Mutations in a minibinder against a phage head closure protein

The target was a phage head closure protein from Carnobacterium.

Target sequence, possibly one domain of the protein: MKPRAYEPLNDGLLEYGTIKTVRDANNKIDKTADPFNKVGELFFNFINTRQGDYEQYGGKTQIVDEKVKTYFDNGVQKSHKVRIEGVEYDITAVDPDANRIFMYWYLTKVGEAQYV

Starting binder sequence: GPSLYTQLNIQDAVEYIKSGSKKKQRLGIKGLKFLKPSEETARYVFKVMGASEELFEKALKKVRAN

Modelled complex:
Amino acid sequence: MKPRAYEPLNDGLLEYGTIKTVRDANNKIDKTADPFNKVGELFFNFINTRQGDYEQYGGKTQIVDEKVKTYFDNGVQKSHKVRIEGVEYDITAVDPDANRIFMYWYLTKVGEAQYV
Amino acid sequence: GPSLYTQLNIQDAVEYIKSGSKKKQRLGIKGLKFLKPSEETARYVFKVMGASEELFEKALKKVRAN
């Protein structure tokens, strides 16, 4: 393996996963349990959002709050949630680049994760 | 060898671990715990990236803890 051909993705480590409501013995939502089930982790860079990205992925009915770049990953689905440093996002779109080395994720903030 | 994406992820984890930032070092270790490379693969990547054997052994100990 040769030394690095690409700049490192050094802005952080994101997690993505599924949400499953946790219920107590009385079948009530357990607000103390984190419903997030991690599927994967990826190093990432933040990428500046361009007007064309907003028009294609955000538009009037959905806002793109963050655009991130990761290596290509087969495990992510649009139904997953993303967590970055305690902030939770919905996935608006995932767009592999032409060479399928990197993927660009278009994220809409849902709120702060209550669980750390 | 490991896939291109696996190799790139391990290389990035090593870059985090080589940084002078404790926060980044912890993220690199977290990434390696998730990636679960073989000891052989991890040693090779640390070597190619110019990381010392001492740094590799320290990182390996942390990955194996918990």

The structures and effects on binding described here came from computational prediction, so they are plausible estimates and not measurements.

1. The first candidate carried A13N, in helix 1 of the binder, where the alanine rested against the ring of target F43. The mutation was predicted to be severely damaging, and the starting design remained the running best. The variant could not be placed reliably on the target. Asparagine is both larger and more polar than alanine, and either property might have suited the aromatic surface poorly.

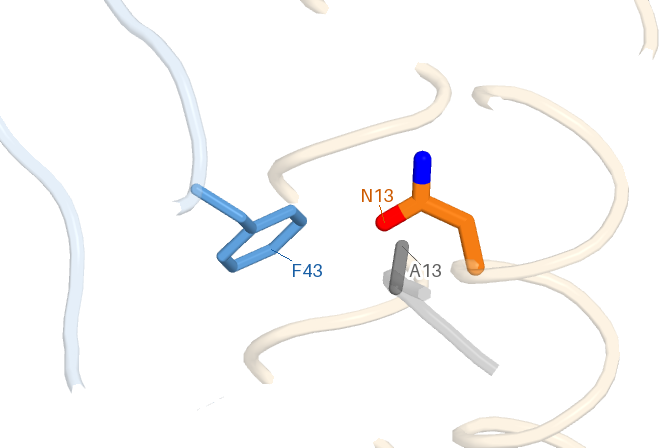
Binder mutation A13N beside target F43, with the old side chain in gray, the new one in orange and the target in blue. Here and below, any dashes link polar atoms that lie close in one sampled model; the text goes by what most predictions agree on, which may be fewer bonds.

2. D12V replaced a helix 1 aspartate that formed a salt bridge with target R4, hydrogen-bonded to target Y71 and the L9 backbone, and lay against target P8, F43 and Y71. The calculation favored the mutation, which entered the running best. Valine gave up the polar bonds and settled against target Y6, P8 and F43. Binder L4 and Q7 now reached target R4, and binder Q11 bonded to that residue's backbone, while binder E15 left target P8. Among these nonpolar rings, stripping water from a carboxylate had probably cost more than its bonds repaid.

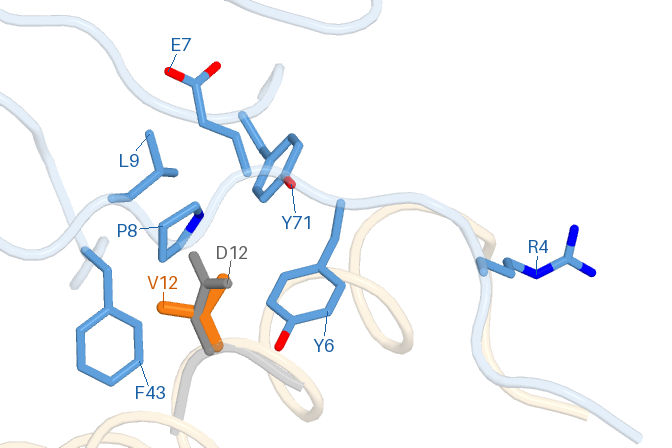
Binder mutation D12V with target R4, Y6, E7, P8, L9, F43 and Y71.

3. A13S added a hydroxyl to the binder methyl group that faced target F43. This candidate was strongly disfavored by the calculation, and alanine was kept. Serine still touched F43, so the contacts alone did not explain the result. One possibility is that the hydroxyl was shielded from water without finding a hydrogen-bond partner.

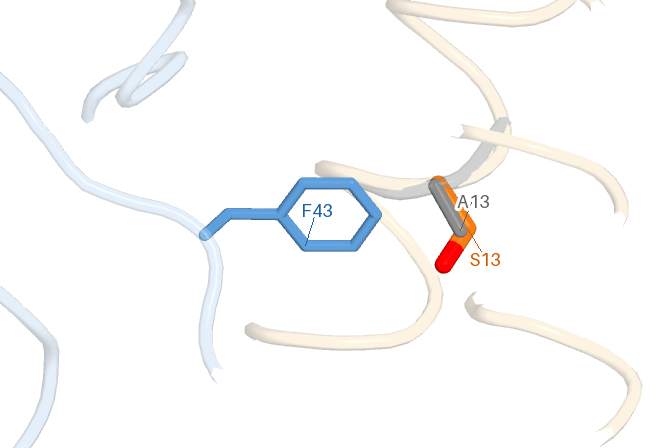
Binder mutation A13S next to target F43.

4. Q11I altered a helix 1 glutamine that lay along target P3, R4 and Y6 and hydrogen-bonded to the R4 backbone. It was predicted to be tolerated, with no clear gain, and the running best was unchanged. Isoleucine kept target P3 and Y6, and binder L8 also reached P3. Binder L4, Q7 and position 11 all lost target R4, and binder E15 lost a hydrogen bond to target Y6. The added nonpolar contact may have offset these losses.

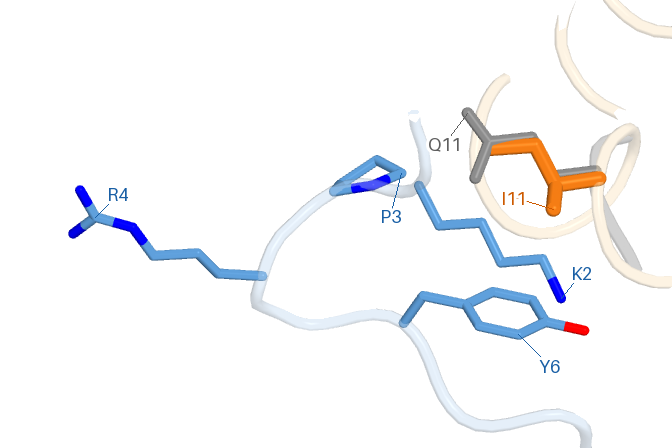
Binder mutation Q11I with target K2, P3, R4 and Y6.

5. With A13L, a larger hydrocarbon side chain took the place of the binder alanine against target F43. The predicted damage was large, and the mutation was dropped. No dependable arrangement of the complex emerged. Since leucine is nonpolar, the result suggested that space at this position was limited, whatever the polarity of the side chain.

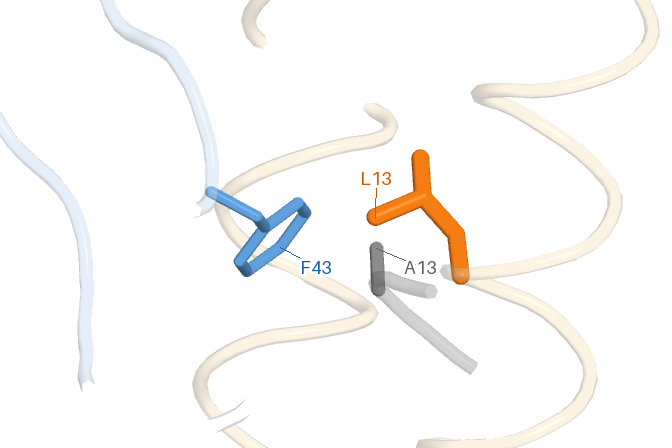
Binder mutation A13L and target F43.

6. L8F+G28Y introduced two aromatic rings. In helix 1, L8 had contacted target Y6 and Y71, while in helix 2, G28 had only grazed target F43. The calculation strongly disfavored the pair, and neither mutation was retained. The binder's position on the target became uncertain. Either ring could have crowded the interface, but their effects could not be separated.

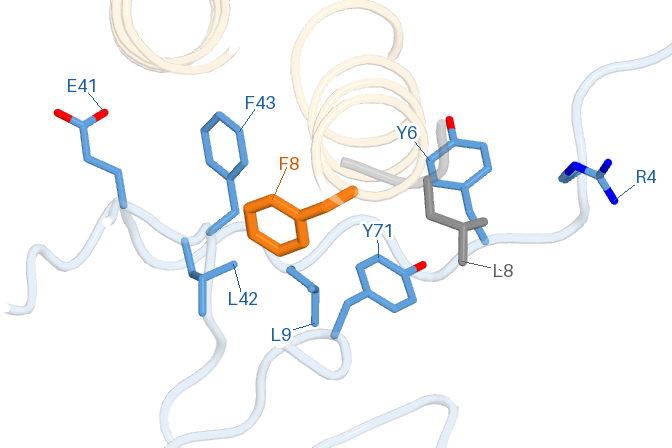
Binder mutation L8F, overlaid on the earlier design's pose, with target residues including Y6, F43 and Y71.

7. V45L lengthened a helix 3 side chain that had no consistent target contact in the running best. This mutation was predicted to be advantageous and was carried forward with D12V. Leucine reached target M1, as did binder P2 and Q7, and Q7 also hydrogen-bonded to the backbone of target K2. The longer nonpolar side chain probably helped to seat the target's N-terminus against the binder.

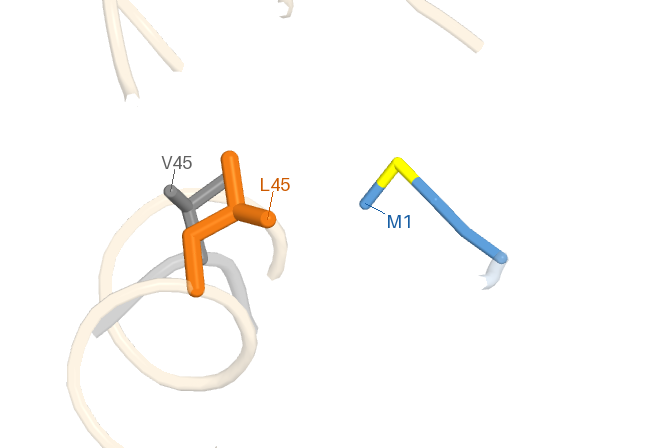
Binder mutation V45L beside target M1.

8. N9L+K23A changed a helix 1 asparagine that lightly brushed target L42, F43 and Y71, together with a helix 2 lysine that formed a salt bridge with target E85. The combination was predicted to be highly damaging, so the running best stood. The calculation gave no trustworthy binding geometry. Loss of the charge pair, a poor fit of leucine at position 9, or both could have been responsible.

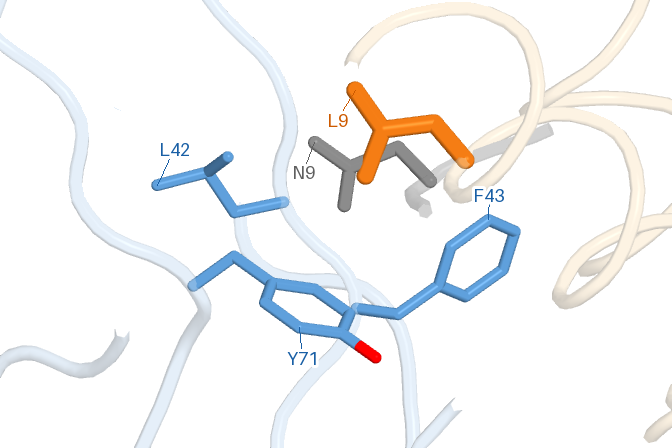
Binder mutation N9L with target L42, F43 and Y71.

9. In helix 2, F34M replaced a ring that lay over G40 and E41 in a strand of the target. The candidate was disfavored by the calculation, and phenylalanine stayed. Methionine held on to target E41 but lost G40. A glycine leaves the strand's backbone exposed, and a broad, rigid ring probably covered that flat patch better than a narrow, flexible chain.

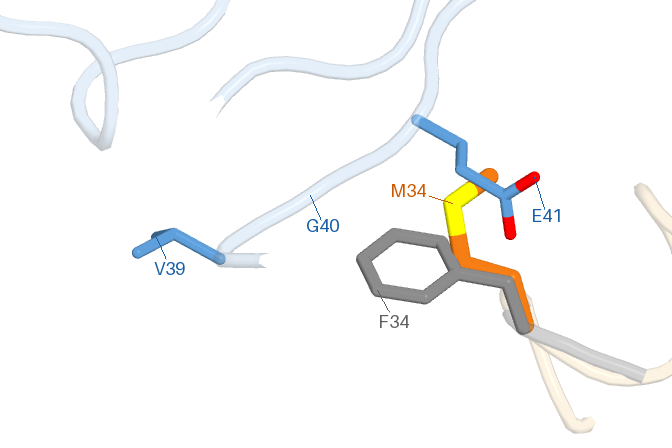
Binder mutation F34M with target V39, G40 and E41.

10. Q11R put a positive charge in place of the binder glutamine that touched target P3, R4 and Y6 and bonded to the R4 backbone. The predicted effect was neutral, and the mutation was not adopted. Like isoleucine, arginine kept P3 and Y6 but lost R4. Binder V12 regained contact with target Y6, whereas binder P2 and Q7 left target M1, and binder L4 left target R4. That such different side chains were tolerated suggested a permissive position whose hydrogen bond was dispensable.

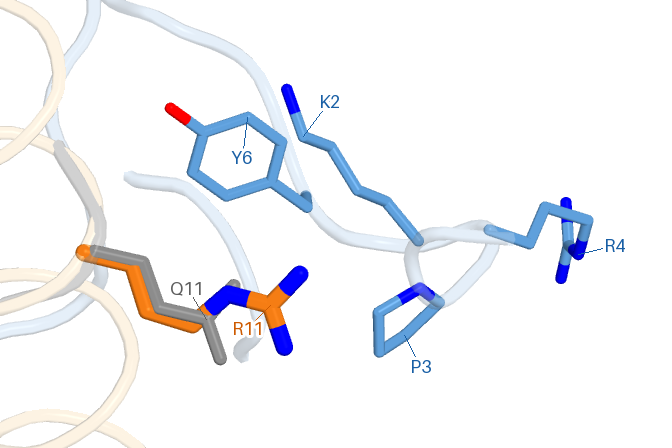
Binder mutation Q11R alongside target K2, P3, R4 and Y6.

11. A13V placed a short, branched side chain where the binder alanine met target F43. The calculation disfavored it by a wide margin, leaving the running best as it was. Valine still contacted F43, and binder V12 gained target Y71. However, binder Y5 lost both target F72 and its hydrogen bond to the target R100 backbone, and binder P2 lost target M1. Even this modest added bulk seemed to shift helix 1 enough to loosen its N-terminal end.

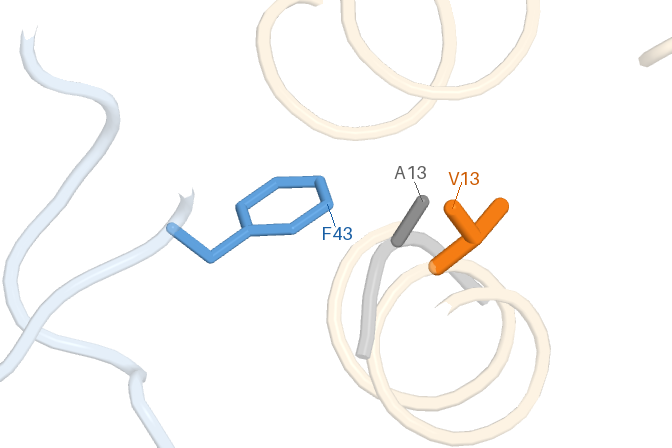
Binder mutation A13V next to target F43.

12. L8I exchanged the helix 1 leucine, then in contact with target R4, Y6 and Y71, for its isomer. The mutation was predicted to be damaging and was set aside. Isoleucine retained R4 and Y71 but missed Y6, and binder Y5 no longer rested against target R100. With size and polarity essentially unchanged, shape was the likely cause, as isoleucine branches nearer the backbone and may have been less able to span the target tyrosines.

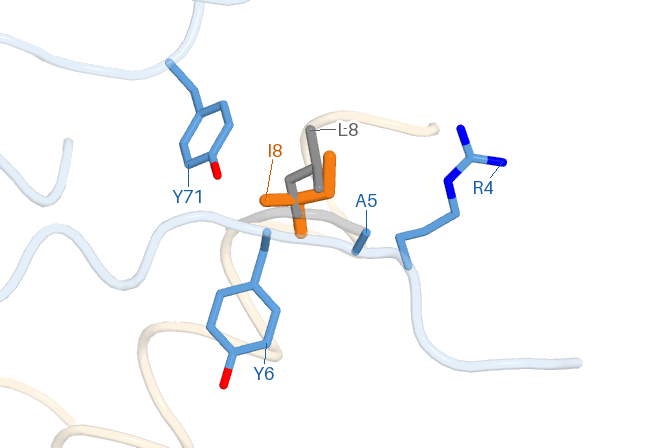
Binder mutation L8I with target R4, A5, Y6 and Y71.

13. Y16R replaced a helix 1 tyrosine that nestled against target L9, N10, G12 and F43 and hydrogen-bonded to the target backbone at L9, D11 and G12. This candidate was heavily disfavored by the calculation, and tyrosine was retained. No well-defined complex was predicted. Arginine can donate hydrogen bonds, but it probably could not stand in for a neutral ring that both filled the site and held a hydroxyl against the backbone.

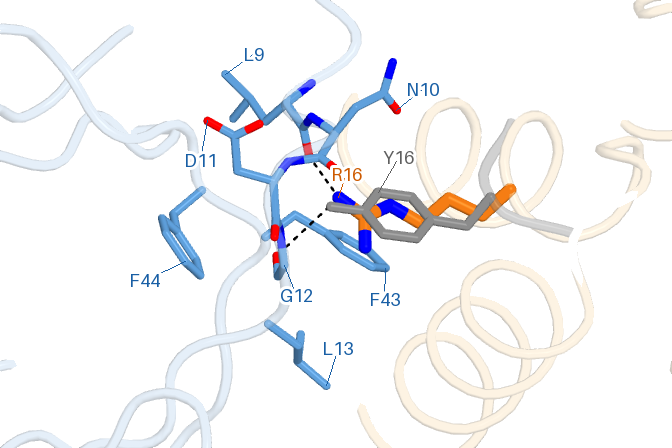
Binder mutation Y16R with target L9, N10, D11, G12, L13, F43 and F44.

14. G31I added a side chain to helix 2 where glycine had made only glancing contact with target L13, E41 and F43. It was predicted to be very damaging, and the running best did not change. The variant found no convincing seat on the target. The glycine's sparse contacts may have marked a close approach of the helix to the target strands, with no room for isoleucine.

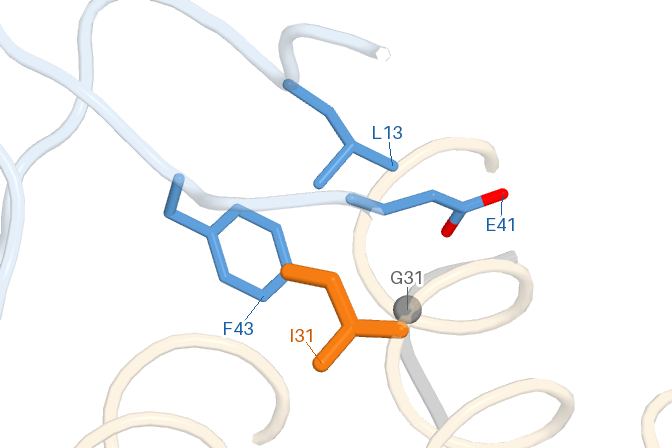
Binder mutation G31I, overlaid on the earlier design's pose, with target L13, E41 and F43.

15. Y5I+Q11M changed two residues in helix 1. Y5 had touched target F72 and R100 and hydrogen-bonded to the R100 backbone, while Q11 had touched target P3, R4 and Y6 and bonded to the R4 backbone. The pair was favored by the calculation and joined D12V and V45L in the running best. Isoleucine lay against target Y71, F72 and I101, and methionine against target K2, P3 and Y6. Binder L4 moved from target R4 to P3, binder L8 gained target P3 and A5, and binder P2 and Q7 released target M1. Broader nonpolar contact apparently outweighed the lost hydrogen bonds, although neither mutation could be credited alone.

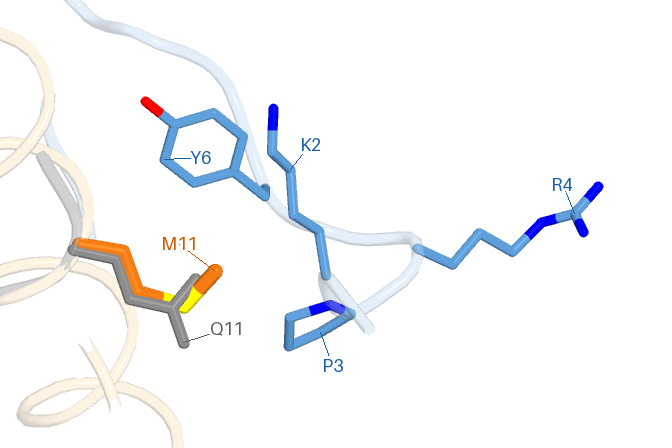
Binder mutation Q11M with target K2, P3, R4 and Y6.

16. G31I was applied to the updated running best, in which the helix 2 glycine still only skimmed target L13, E41 and F43. The calculation again disfavored it strongly, and glycine remained. As before, the binder could not be positioned with any certainty. The changes in helix 1 had seemingly done nothing to relieve the presumed crowding under helix 2.

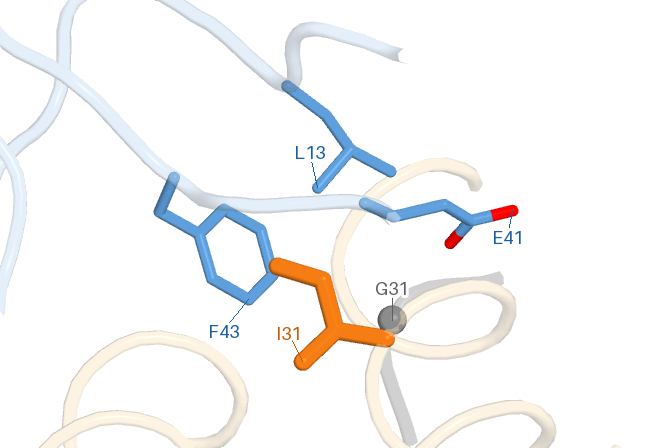
Binder mutation G31I near target L13, E41 and F43, with the variant superimposed on the earlier design's pose.

17. L4Y placed an aromatic ring near the start of helix 1, where leucine touched target P3. The mutation was predicted to be tolerated but made little difference, and it was not carried forward. Tyrosine kept P3 and extended to target A5 and I101, while binder M11 lost target K2. The gain and loss may have cancelled, or added contact at this end of the helix may have counted for little.

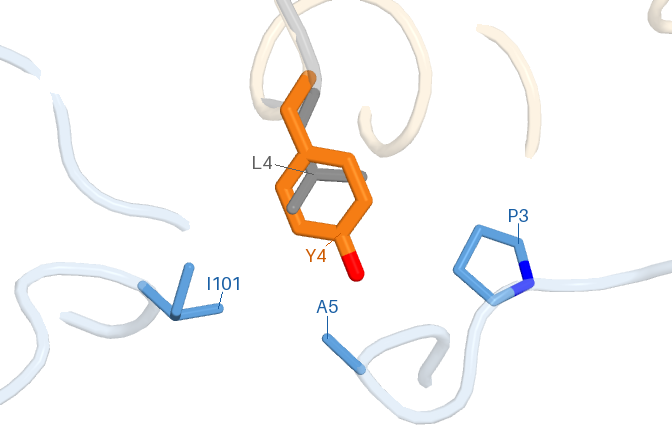
Binder mutation L4Y with target P3, A5 and I101.

18. V12K+G31R introduced long, positively charged side chains into helices 1 and 2. V12 had sat against target P8, L9 and F43, and G31 had made marginal contact with target L13, E41 and F43. Severe damage was predicted, and both mutations were discarded. The calculation did not settle on a credible complex. Lysine may have buried a charge among nonpolar residues, and arginine may have lacked room as isoleucine seemed to, but the share of each was unknown.

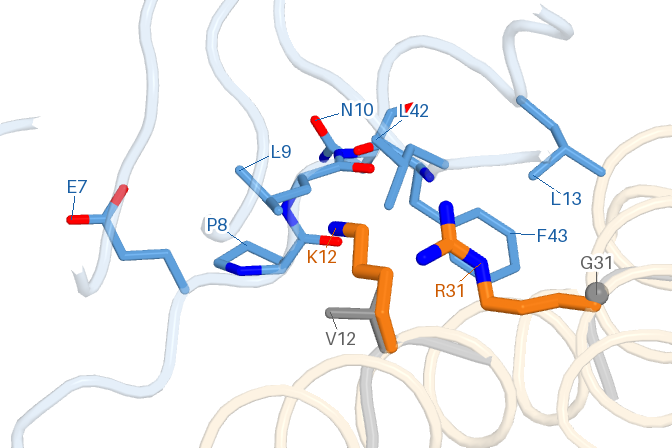
Binder mutations V12K+G31R, overlaid on the earlier design's pose, with target residues including P8, L9, L13 and F43.

The best design overall was candidate 15, which carried Y5I+Q11M+V45L together with D12V. The calculation favored it greatly over the starting design and predicted its interface with confidence.

Final binder sequence: GPSLITQLNIMVAVEYIKSGSKKKQRLGIKGLKFLKPSEETARYLFKVMGASEELFEKALKKVRAN

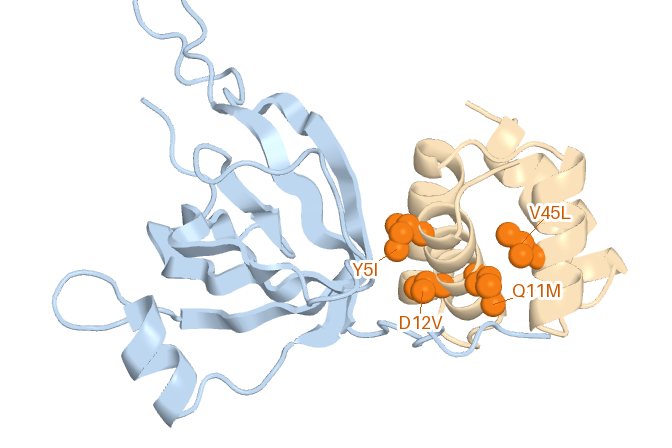
The whole final complex, with the target in pale blue, the binder in pale orange and the side chains that differ from the start as orange spheres.

Against this target, the predictions favored a largely nonpolar face on binder helix 1, covering the target's N-terminal loop and its F43, Y71, F72 and I101. On the binder, position 12 was better served by valine than by aspartate, despite the aspartate's polar bonds, and position 8 by leucine than by isoleucine. I5 and M11 were favored as a pair, while positions 4 and 11 tolerated other side chains. In helix 3, leucine was preferred to valine at position 45, although in the final model it was binder V48 and M49 that met the target's N-terminus.

The predictions also favored keeping a small, nonpolar alanine at binder position 13 against target F43, tyrosine at 16 to bond with the target backbone, glycine at 31 beside the target strands, and phenylalanine at 34 over target G40. Salt bridges from binder K23 to target E85 and from binder K30 to target E15 and E41 persisted, though neither lysine was tested alone. By these predictions, the changes most clearly to avoid were added bulk at binder positions 13 and 31, added polarity at 13, and the exchange of Y16 for arginine.